Nanobody against a peptidoglycan lytic exotransglycosylase: notebook on sixteen positions' worth of side-chain chemistry*(The title above is wrong, so please discard it. The document starts below.)*

Notebook: a nanobody against a peptidoglycan lytic exotransglycosylase

The target is a peptidoglycan lytic exotransglycosylase from Enterobacterales, an enzyme that cuts the peptidoglycan of the bacterial cell wall. The sequence used here may be a single domain of it. The binder is a nanobody, a one-domain antibody fragment that usually meets its target through three loops, CDR1, CDR2 and CDR3. Residues are numbered sequentially along each chain as shown, not by an antibody scheme.

Target sequence: MKFSLSQWSRLGMLCAMLVLAGCAGKKQRVSYDPHAYDEAIEDAADEYDIDARLITAMIKVESGFNPSAVSQSNAIGLMQLKADTAGCDAYRYKGKRGCPDEDDLLDPDTNIDLGAAYLAVLQKQQLKGIDDPVTLRYATIIAYVNGTGALLRTFSSNRQQAISIINTLSPDAFNWHVRKYHPAPQAPRHLMKVETAYEQL

Starting nanobody: QVQLQESGGGLVQAGGSLRLSCKASGITVRTALVTWYRQAPGKERELVALISEQDKTATVDSVKGRFTISRDNVQNTVYLEMNNLKPEDTAVYYCNAAVLKLDKSYWGQGTQVTVSS

The predicted pose of the binder on its target:
């Protein structure tokens, strides 16, 4: 007989009737295993020299470990990537032409690989020169959700000048600045959520 | 009642020097993030120099090597030393002090700097 979703997967949805499982609709809640992707995360972290703990924290906040998550703005999968922006940047960073297909981003291993590659674009190219590793992590999180340009323009219209100013600030002062001056109020809220997850891991 | 008072502006020939002061009352500059901005007629206000609550400084490229920002905690004042002034430095100069613990920032009223050729 079919199992049901137990406190977790064993009692998933069922479906019993048949009918029912395929017809159950999207209201079924599923608890996703936060450790299901540990190997993919470590492999991507090693490949791109990106903090695995940051990747894990991002996945938790972006999708709750749901590999099928799709937002209204078409951010897809575990790390909520957009195929035609972050996906293209990740492809270019990997030496590939074009952009990923949206269906590719539903694959957990592909999503994590491209998400980590995009984090490397942010940290090693777009935000290159930020000296304090905590500030770099904060800036990376802000840039991930709202772009590097919007972040840097709160400091200066010139990217190198913006980086120089950022390096005068403590991480706390950087966080305060972003809360006060970033044009998108969700950006500092997102930073708080990711940092909370990061510290709990 | 926090007040920032800028002074030290004026008319100077190109190549000359000025020292701007931003004197604070109601807050201490010791742990403030203090930024000098300038605004020329018809242009956007732009950052010129900053001294952080950790005493680290930055200046924008157009004034690097010519302008120096410093803090005097005894006089509760932040200075902008401006050397080798150019006509494009002509602007109203404003100081801003951000006090992280108060979650607030404050503006001075500005001081005019005019550099003649």
């Amino acid at each position: 007989m079919k199992f049901s979703l137990s406190q977790w997967s064993r009692l998933g949805m069922l479906c019993a009737m048949l009918v029912l499982a395929g017809c159950a609709g999207k209201k079924q809640r599923v608890s996703y295993d936060p450790h299901a992707y540990d190997e993919a995360i470590e492999d991507a972290a090693d490949e791109y020299d990106i903090d695995a703990r940051l990747i894990t924290a991002m996945i938790k906040v972006e999708s709750g470990f749901n590999p099928s998550a799709v937002s209204q703005s078409n951010a897809i999968g575990l790390m909520q990537l957009k195929a035609d922006t972050a996906g293209c940047d990740a492809y270019r960073y990997k030496g590939k032409r074009g952009c990923p297909d949206e269906d590719d981003l539903l694959d957990p291993d592909t999503n994590i690989d491209l998400g980590a590659a995009y984090l490397a674009v942010l940290q090693k190219q777009q935000l290159k020169g930020i000296d304090d590793p905590v500030t770099l992590r904060y800036a990376t999180i802000i840039a991930y959700v709202n772009g590097t340009g919007a972040l840097l323009r709160t400091f200066s219209s010139n990217r190198q000048q913006a980086i120089s100013i950022i390096n005068t600030l403590s991480p706390d002062a950087f966080n305060w600045h972003v809360r006060k001056y970033h044009p998108a109020p969700q950006a500092p809220r997102h930073l708080m959520k990711v940092e909370t997850a990061y510290e709990q891991l | 009642q926090v007040q920032l008072q800028e002074s030290g502006g004026g008319l100077v020939q190109a190549g000359g020097s000025l020292r701007l002061s931003c004197k604070a009352s109601g807050i201490t500059v010791r742990t403030a993030l203090v930024t000098w901005y300038r605004q020329a007629p018809g242009k956007e206000r732009e950052l010129v120099a900053l001294i952080s609550e950790q005493d680290k400084t930055a200046t924008v490229d157009s004034v690097k090597g010519r302008f120096t920002i410093s803090r005097d905690n005894v006089q509760n004042t932040v200075y902008l030393e401006m050397n080798n002034l150019k006509p494009e430095d002509t602007a109203v100069y404003y100081c801003n002090a951000a006090v992280l613990k108060l979650d607030k920032s404050y503006w001075g009223q500005g001081t005019q700097v005019t550099v003649s050729s």

All structures here are computed models, and each outcome is a predicted change in binding, not one measured at the bench.

The site on the target is a run of helices joined by a short loop. Gln161, Ser164, Ile165, Asn167 and Thr168 lie on the helix before the loop, Leu169 and Ser170 form the loop, and Asp172, Ala173, Trp176, His177, Arg179, Lys180 and Tyr181 follow in helical segments. It offers greasy surface (Ile165, Leu169, Trp176), exposed backbone around the loop, and positive charge at Arg179 and Lys180.

In the starting model, the binder's CDR2 covers the loop: Ser52 and Gln54 hydrogen-bond to target backbone, Glu53 hydrogen-bonds to Ser170, and Lys56 rests against Thr168. CDR1 supplies Leu33, against Leu169. In CDR3, Leu100 sits on Asp172, Ala173 and Trp176, while Asp103 pairs with Arg179 and Lys180. This design is the first baseline, and each trial mutates whichever design is the baseline at that point.

Trial 1. The mutation is Lys56→Asn, in the binder's CDR2. If I had to sum up Lys56→Asn in a word, it'd be worse, as a prediction. In the baseline, Lys56 lies along the target's Thr168. Asn56 still touches Thr168, but the neighboring Gln54 no longer packs against Ser170. Asn is shorter and uncharged, so a likely reason is that the long, positive side chain suits this edge better. The baseline stays as it was.

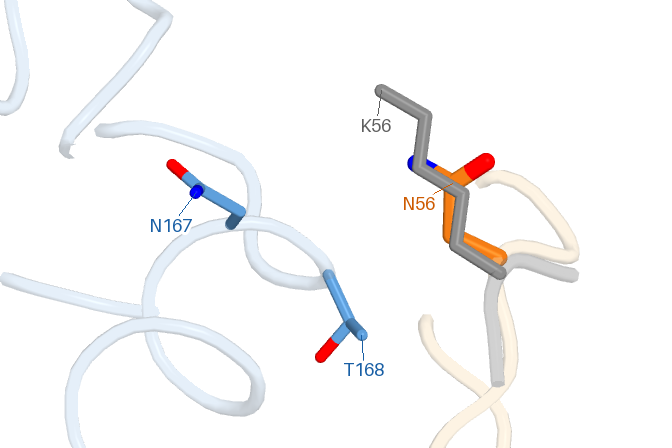
Close-up of Lys56→Asn beside the target's Asn167 and Thr168, with the old side chain in gray, the new one in orange and target residues in blue. Throughout, dashed lines are the polar contacts of just the one model drawn; the text goes by what most predictions agree on, which may be fewer bonds.

Trial 2. The mutation is Glu53→Asp, also in CDR2. The Glu53→Asp variant's predicted binding to the target outperforms the baseline's. Glu53 hydrogen-bonds to the target's Ser170. Asp53 keeps that bond and adds one to the backbone of the same residue. Next to it, Gln54 gains a hydrogen bond to the backbone of Leu169 and packs against that residue too. The charge is unchanged, so the shorter acid probably just fits the loop better. This variant becomes the baseline.

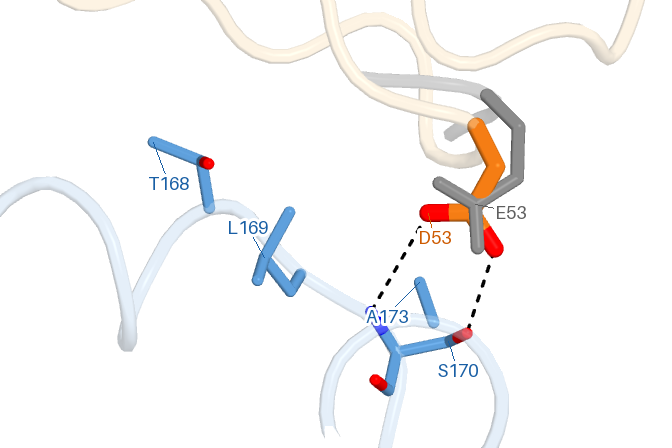
Close-up of Glu53→Asp with the target's Thr168, Leu169, Ser170 and Ala173.

Trial 3. Two CDR2 mutations are made together, Leu50→Met + Lys56→Asp. Predicted binding strength for the Leu50→Met + Lys56→Asp variant seems far lower than for the baseline. Leu50 packs on the target's Ile165, and Met50 reaches both Ile165 and Leu169. Asp56 still touches Thr168, as Lys56 does. Around them, though, Leu33 and Gln54 both lose their packing on Leu169. Reversing the charge at position 56 may be part of the trouble, since Lys56→Asn also lowers predicted binding, but the pair leaves the shares unresolved. The baseline is kept.

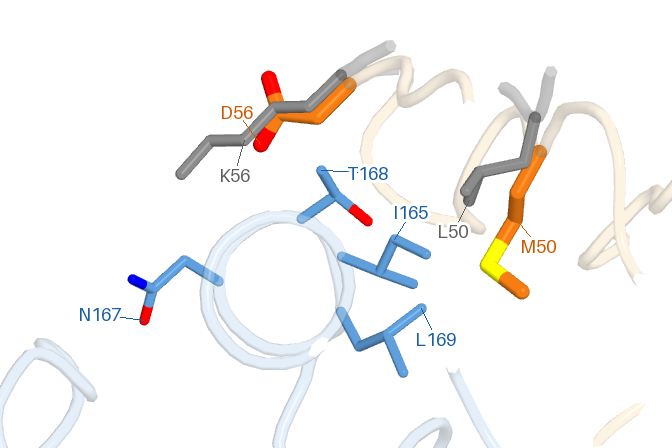
Close-up of Leu50→Met + Lys56→Asp with the target's Ile165, Asn167, Thr168 and Leu169.

Trial 4. The mutation is Asp53→Tyr, at the CDR2 position changed in trial 2. If I had to sum up Asp53→Tyr in a word, it'd be worse, and by a large predicted margin. Asp53 makes two hydrogen bonds to the target's Ser170, one to its backbone. For Tyr53 the model settles on no reliable placement, so no new contacts can be described. Tyr is much bulkier and carries no negative charge, and either difference could explain the loss. The baseline does not change.

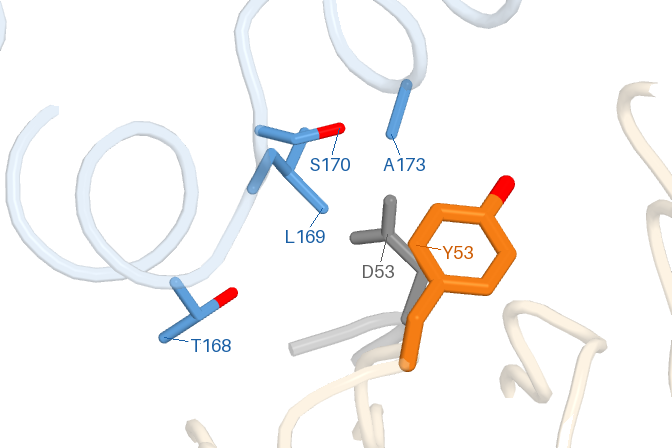
Close-up of Asp53→Tyr with the target's Thr168, Leu169, Ser170 and Ala173.

Trial 5. The mutations are Leu33→Tyr + Asp103→Arg, one in CDR1 and one in CDR3. The Leu33→Tyr + Asp103→Arg variant's predicted binding to the target falls far short of the baseline's. Leu33 packs on the target's Leu169, while Asp103 hydrogen-bonds to Trp176 and forms a salt bridge with Arg179. Neither replacement is placed with confidence. Arg103 would bring positive charge towards a positively charged part of the target, which plausibly hurts, but the trial cannot separate that from the effect of Tyr33. The baseline carries on.

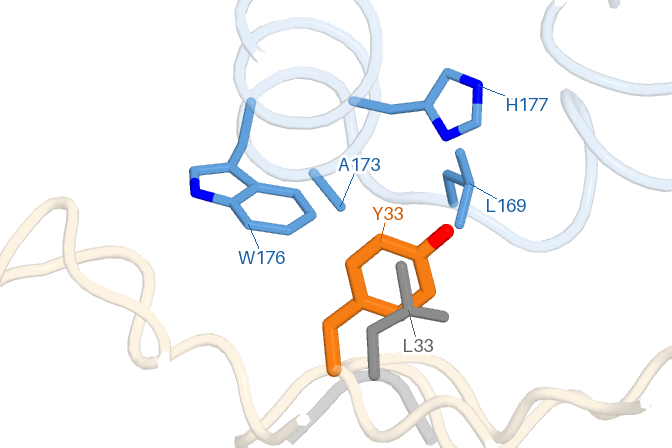
Close-up of Leu33→Tyr with the target's Leu169, Ala173, Trp176 and His177.

Trial 6. The mutations are Leu33→Phe in CDR1 + Asp53→Lys in CDR2. Predicted binding strength for the Leu33→Phe + Asp53→Lys variant seems far lower than for the baseline. The baseline has Leu33 against the target's Leu169 and Asp53 bonded to Ser170. The model gives no dependable position for Phe33 or Lys53. Lys53 replaces a negative charge with a positive one, a likely source of harm at this spot, though Phe33 may contribute. The baseline remains in place.

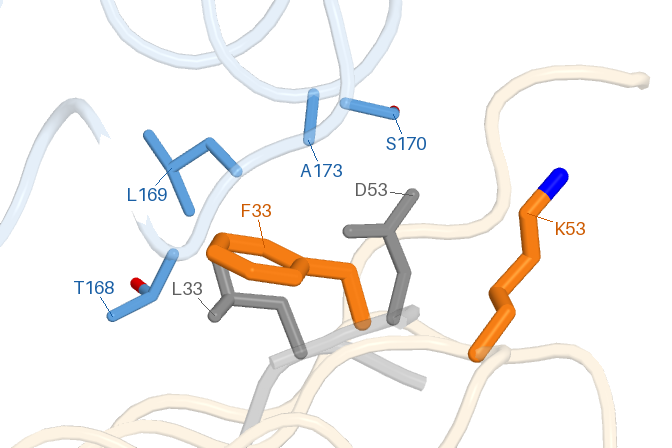
Close-up of Leu33→Phe + Asp53→Lys with the target's Thr168, Leu169, Ser170 and Ala173.

Trial 7. The mutations are Asp53→Gly in CDR2 + Asn96→Ser in CDR3. If I had to sum up Asp53→Gly + Asn96→Ser in a word, it'd be worse, again by a large predicted margin. Asn96 has no steady contact with the target in the baseline, whereas Asp53 holds Ser170. The variant's pose is too uncertain to read contacts from. Gly has no side chain with which to replace Asp53's bonds, so that is the likelier cause, but Asn96→Ser is not tested alone. The baseline is unchanged.

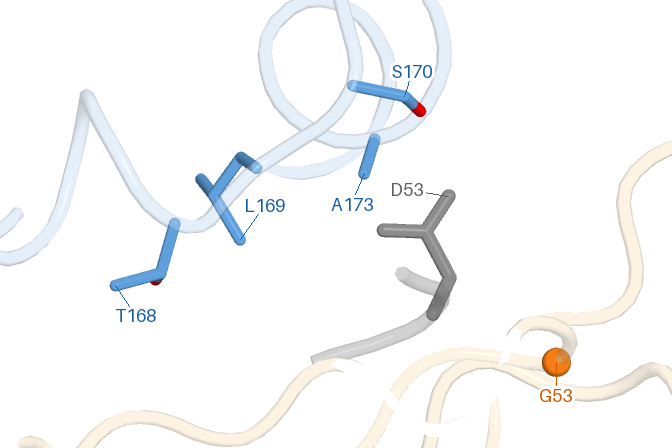
Close-up of Asp53→Gly with the target's Thr168, Leu169, Ser170 and Ala173.

Trial 8. The mutation is Leu100→Val, in CDR3. The Leu100→Val variant's predicted binding to the target parallels the baseline's. Leu100 packs on the target's Asp172, Ala173 and Trp176, and Val100 touches the same three residues. Both side chains are greasy and compact, which probably explains why the swap costs so little. With no clear gain, the baseline is not replaced.

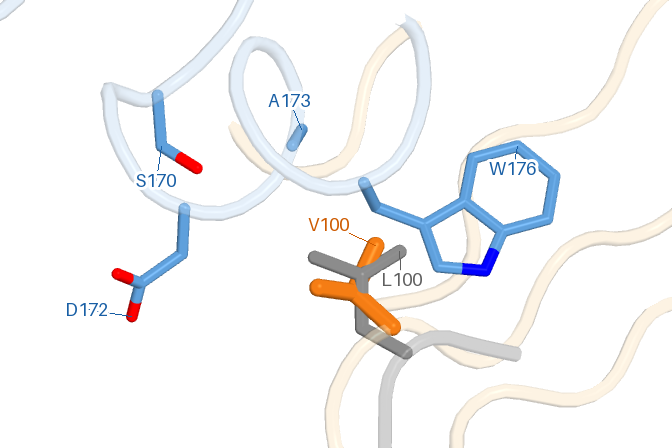
Close-up of Leu100→Val with the target's Ser170, Asp172, Ala173 and Trp176.

Trial 9. The mutations are Asp53→Tyr in CDR2 + Leu100→Tyr in CDR3. Predicted binding strength for the Asp53→Tyr + Leu100→Tyr variant seems far lower than for the baseline. The old residues contribute the bonds to the target's Ser170 and the packing on Asp172, Ala173 and Trp176. Neither new Tyr has a trustworthy position. Asp53→Tyr alone already gives a large predicted loss, so it may account for much of this one, and the effect of Tyr100 stays hidden. The baseline holds.

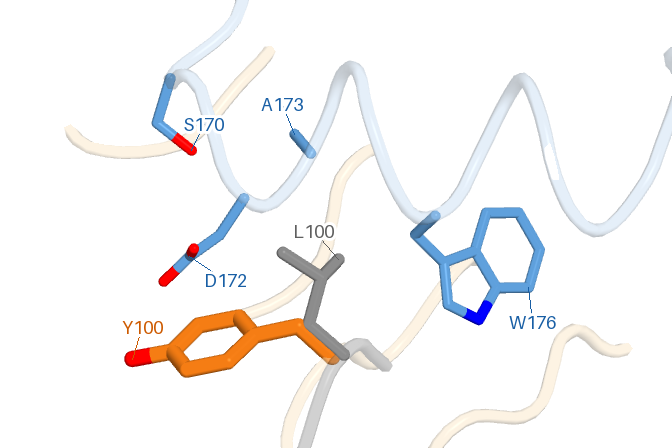
Close-up of Leu100→Tyr, with the variant laid onto the earlier design's pose, near the target's Ser170, Asp172, Ala173 and Trp176.

Trial 10. The mutations are Ala58→Leu in CDR2 + Ser105→Glu in CDR3. If I had to sum up Ala58→Leu + Ser105→Glu in a word, it'd be better, as a prediction. Ala58 only grazes the target's Ser164, Ile165 and Thr168, while Leu58 packs firmly on all three. Ser105 rests on Trp176. Glu105 keeps that contact, adds Lys180 and hydrogen-bonds to Tyr181. Leu47 gives up its contact with Ile165. A larger greasy side chain at 58 and an acid near Lys180 both look favorable, but their shares cannot be split. The pair goes into the new baseline.

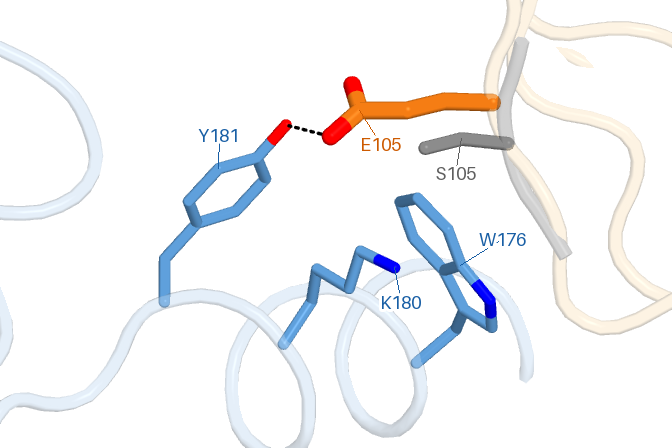
Close-up of Ser105→Glu with the target's Trp176, Lys180 and Tyr181.

Trial 11. The mutation is Lys56→Arg, in CDR2. The Lys56→Arg variant's predicted binding to the target parallels the baseline's. Lys56 packs on the target's Thr168. Arg56 does the same and adds a hydrogen bond to the backbone of Asn167. Arg keeps the length and positive charge, which fits the even result, although the contacts don't show why the extra bond brings no gain. The baseline stands.

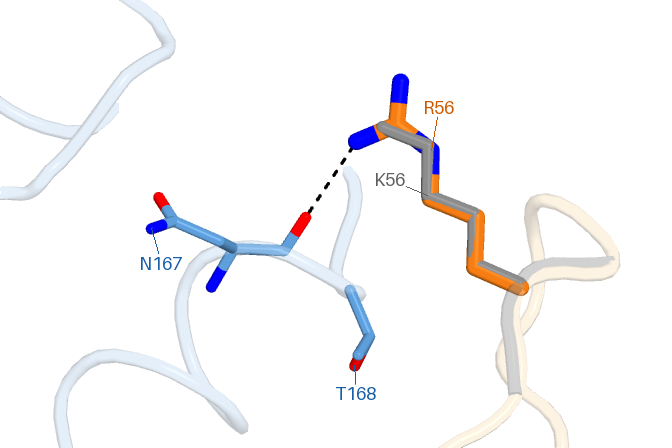
Close-up of Lys56→Arg with the target's Asn167 and Thr168.

Trial 12. The mutations are Thr57→Ile in CDR2 + Leu100→Lys in CDR3. Predicted binding strength for the Thr57→Ile + Leu100→Lys variant seems far lower than for the baseline. Thr57 grazes the target's Thr168, and Ile57 has no steady contact. Lys100 forms a salt bridge with Asp172 and still packs on Asp172 and Trp176, but it loses Ala173. Glu105 also loses its packing on Trp176 and Lys180. A charged side chain probably suits this greasy patch poorly, even with a partner for its charge, though Ile57 is not ruled out. The baseline is retained.

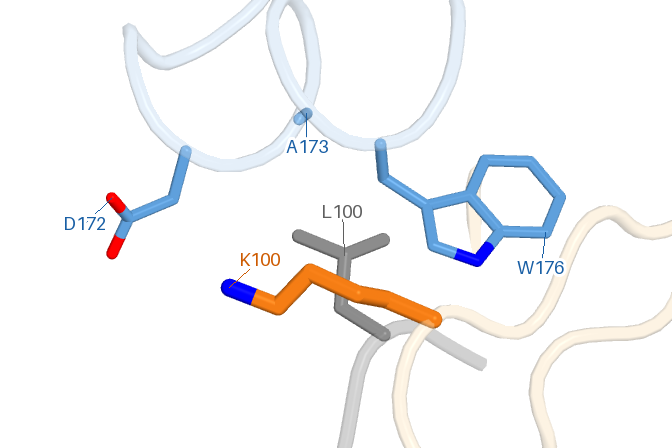
Close-up of Leu100→Lys with the target's Asp172, Ala173 and Trp176.

Trial 13. The mutations are Asp53→Met in CDR2 + Leu100→Tyr in CDR3. If I had to sum up Asp53→Met + Leu100→Tyr in a word, it'd be worse, with a large predicted drop. Met53 skims the target's Ala173 and makes neither of Asp53's bonds to Ser170. Tyr100 keeps Ala173 and Trp176 but not Asp172. Gln54 loses its hydrogen bonds to the backbone of Thr168 and Leu169, along with its packing on Leu169. Met cannot supply the acid's charge or hydrogen bonds, a probable part of the loss; Tyr100's part is unclear. The baseline does not move.

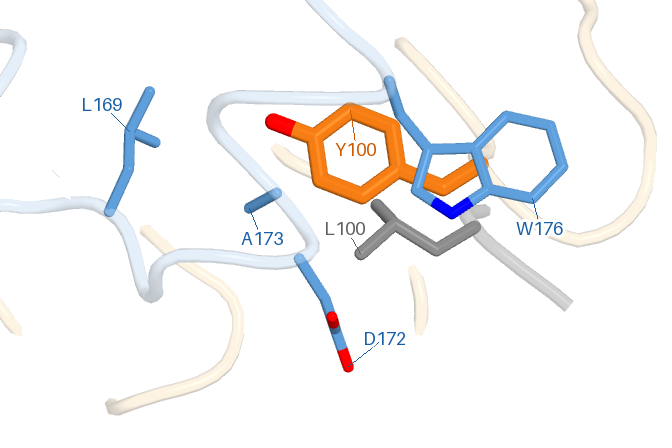
Close-up of Leu100→Tyr with the target's Leu169, Asp172, Ala173 and Trp176.

Trial 14. The mutation is Glu105→Asp, in CDR3. The Glu105→Asp variant's predicted binding to the target parallels the baseline's. Glu105 packs on the target's Trp176 and Lys180 and hydrogen-bonds to Tyr181. Asp105 keeps Trp176 and forms a salt bridge with Lys180, but the bond to Tyr181 is gone. The negative charge is preserved, and one polar contact seems to offset the other. The baseline is left alone.

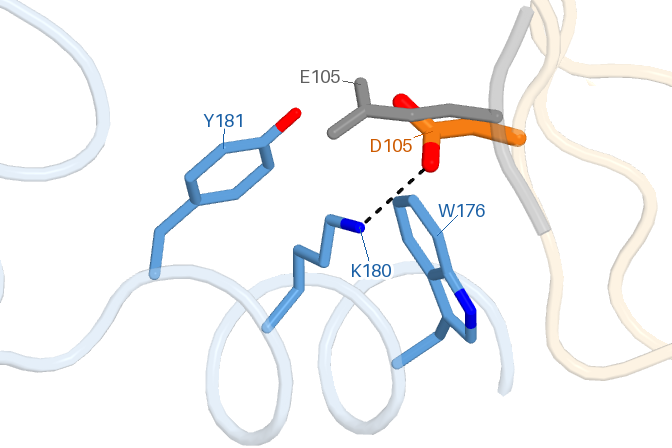
Close-up of Glu105→Asp with the target's Trp176, Lys180 and Tyr181.

Trial 15. The mutation is Thr57→Ser, in CDR2. Predicted binding strength for the Thr57→Ser variant seems level with the baseline's. Thr57 makes only marginal contact with the target's Thr168, and so does Ser57. The two side chains are small and polar, and with so little contact at stake, a flat result is unsurprising. The baseline continues.

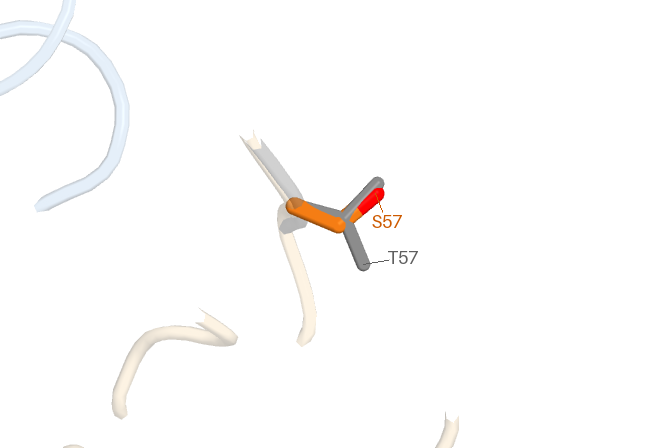
Close-up of Thr57→Ser, where no target residue is near enough to be drawn.

Trial 16. The mutations are Leu33→Trp in CDR1 + Leu100→Ile in CDR3. If I had to sum up Leu33→Trp + Leu100→Ile in a word, it'd be better, as a prediction. Leu33 packs on the target's Leu169 alone, whereas Trp33 covers Leu169, Trp176 and His177. Ile100 keeps Leu100's contacts with Asp172, Ala173 and Trp176. The new contacts all come from the large aromatic side chain at 33, which makes it the likelier source of the gain, but neither mutation is tested alone. Both are carried forward.

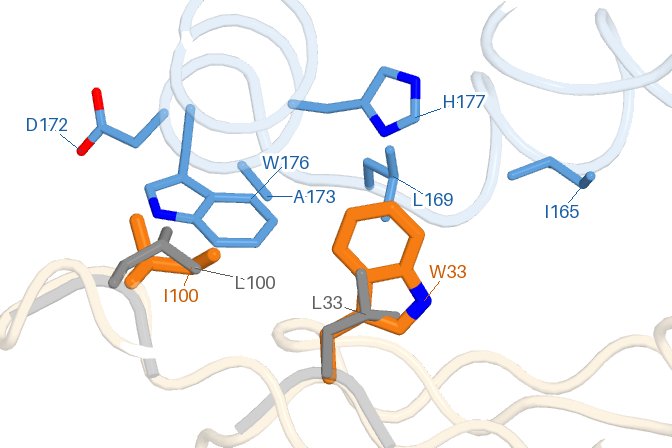
Close-up of Leu33→Trp + Leu100→Ile with the target's Ile165, Leu169, Asp172, Ala173, Trp176 and His177.

The variant from trial 16 is the overall best. It differs from the starting nanobody by Leu33→Trp, Glu53→Asp, Ala58→Leu, Leu100→Ile and Ser105→Glu. Its predicted binding is far better than the start's, and its interface is modelled with confidence.

Final nanobody: QVQLQESGGGLVQAGGSLRLSCKASGITVRTAWVTWYRQAPGKERELVALISDQDKTLTVDSVKGRFTISRDNVQNTVYLEMNNLKPEDTAVYYCNAAVIKLDKEYWGQGTQVTVSS

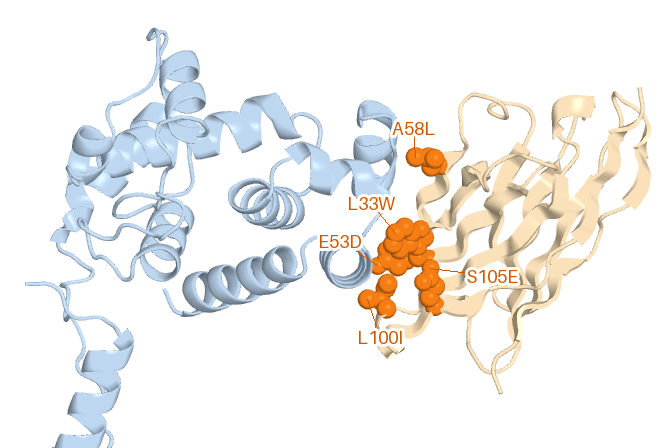
The whole final complex, with the target in pale blue, the nanobody in pale orange and the side chains that differ from the start as orange spheres.

What this target wants from a binder, as far as the predictions favor anything, is a polar grip on its loop flanked by greasy contacts. At position 53 they favor a short acid. Asp is predicted to beat Glu, and Tyr alone brings a large predicted loss. Lys, Gly and Met also appear only in variants that fare far worse, though always alongside a second mutation. Ser52 and Gln54, never mutated here, add hydrogen bonds to the loop's backbone and look worth keeping.

Position 56 favors a long, positive side chain: Lys and Arg are predicted to be equivalent, Asn is worse, and Asp belongs to a pair that does far worse. Position 57 matters little between Thr and Ser.

Greasy contacts carry the rest. Leu58 against Ser164, Ile165 and Thr168, and Trp33 across Leu169, Trp176 and His177, both arrive in improved pairs, so their separate worth is still an inference. Tyr and Phe at 33 are tried only beside risky partners and cannot be judged. Position 100 favors a compact greasy residue. Leu and Val are predicted to be level, and Ile sits in the best design. Lys there is best avoided, with some doubt because of its partner, and Tyr remains unproven.

Near Arg179 and Lys180, the predictions favor negative charge. Asp103 keeps its salt bridge with Arg179 in the final model, and Arg at that position is a poor prospect, though it too is tested only in a pair. At 105, Glu and Asp are predicted to serve equally well.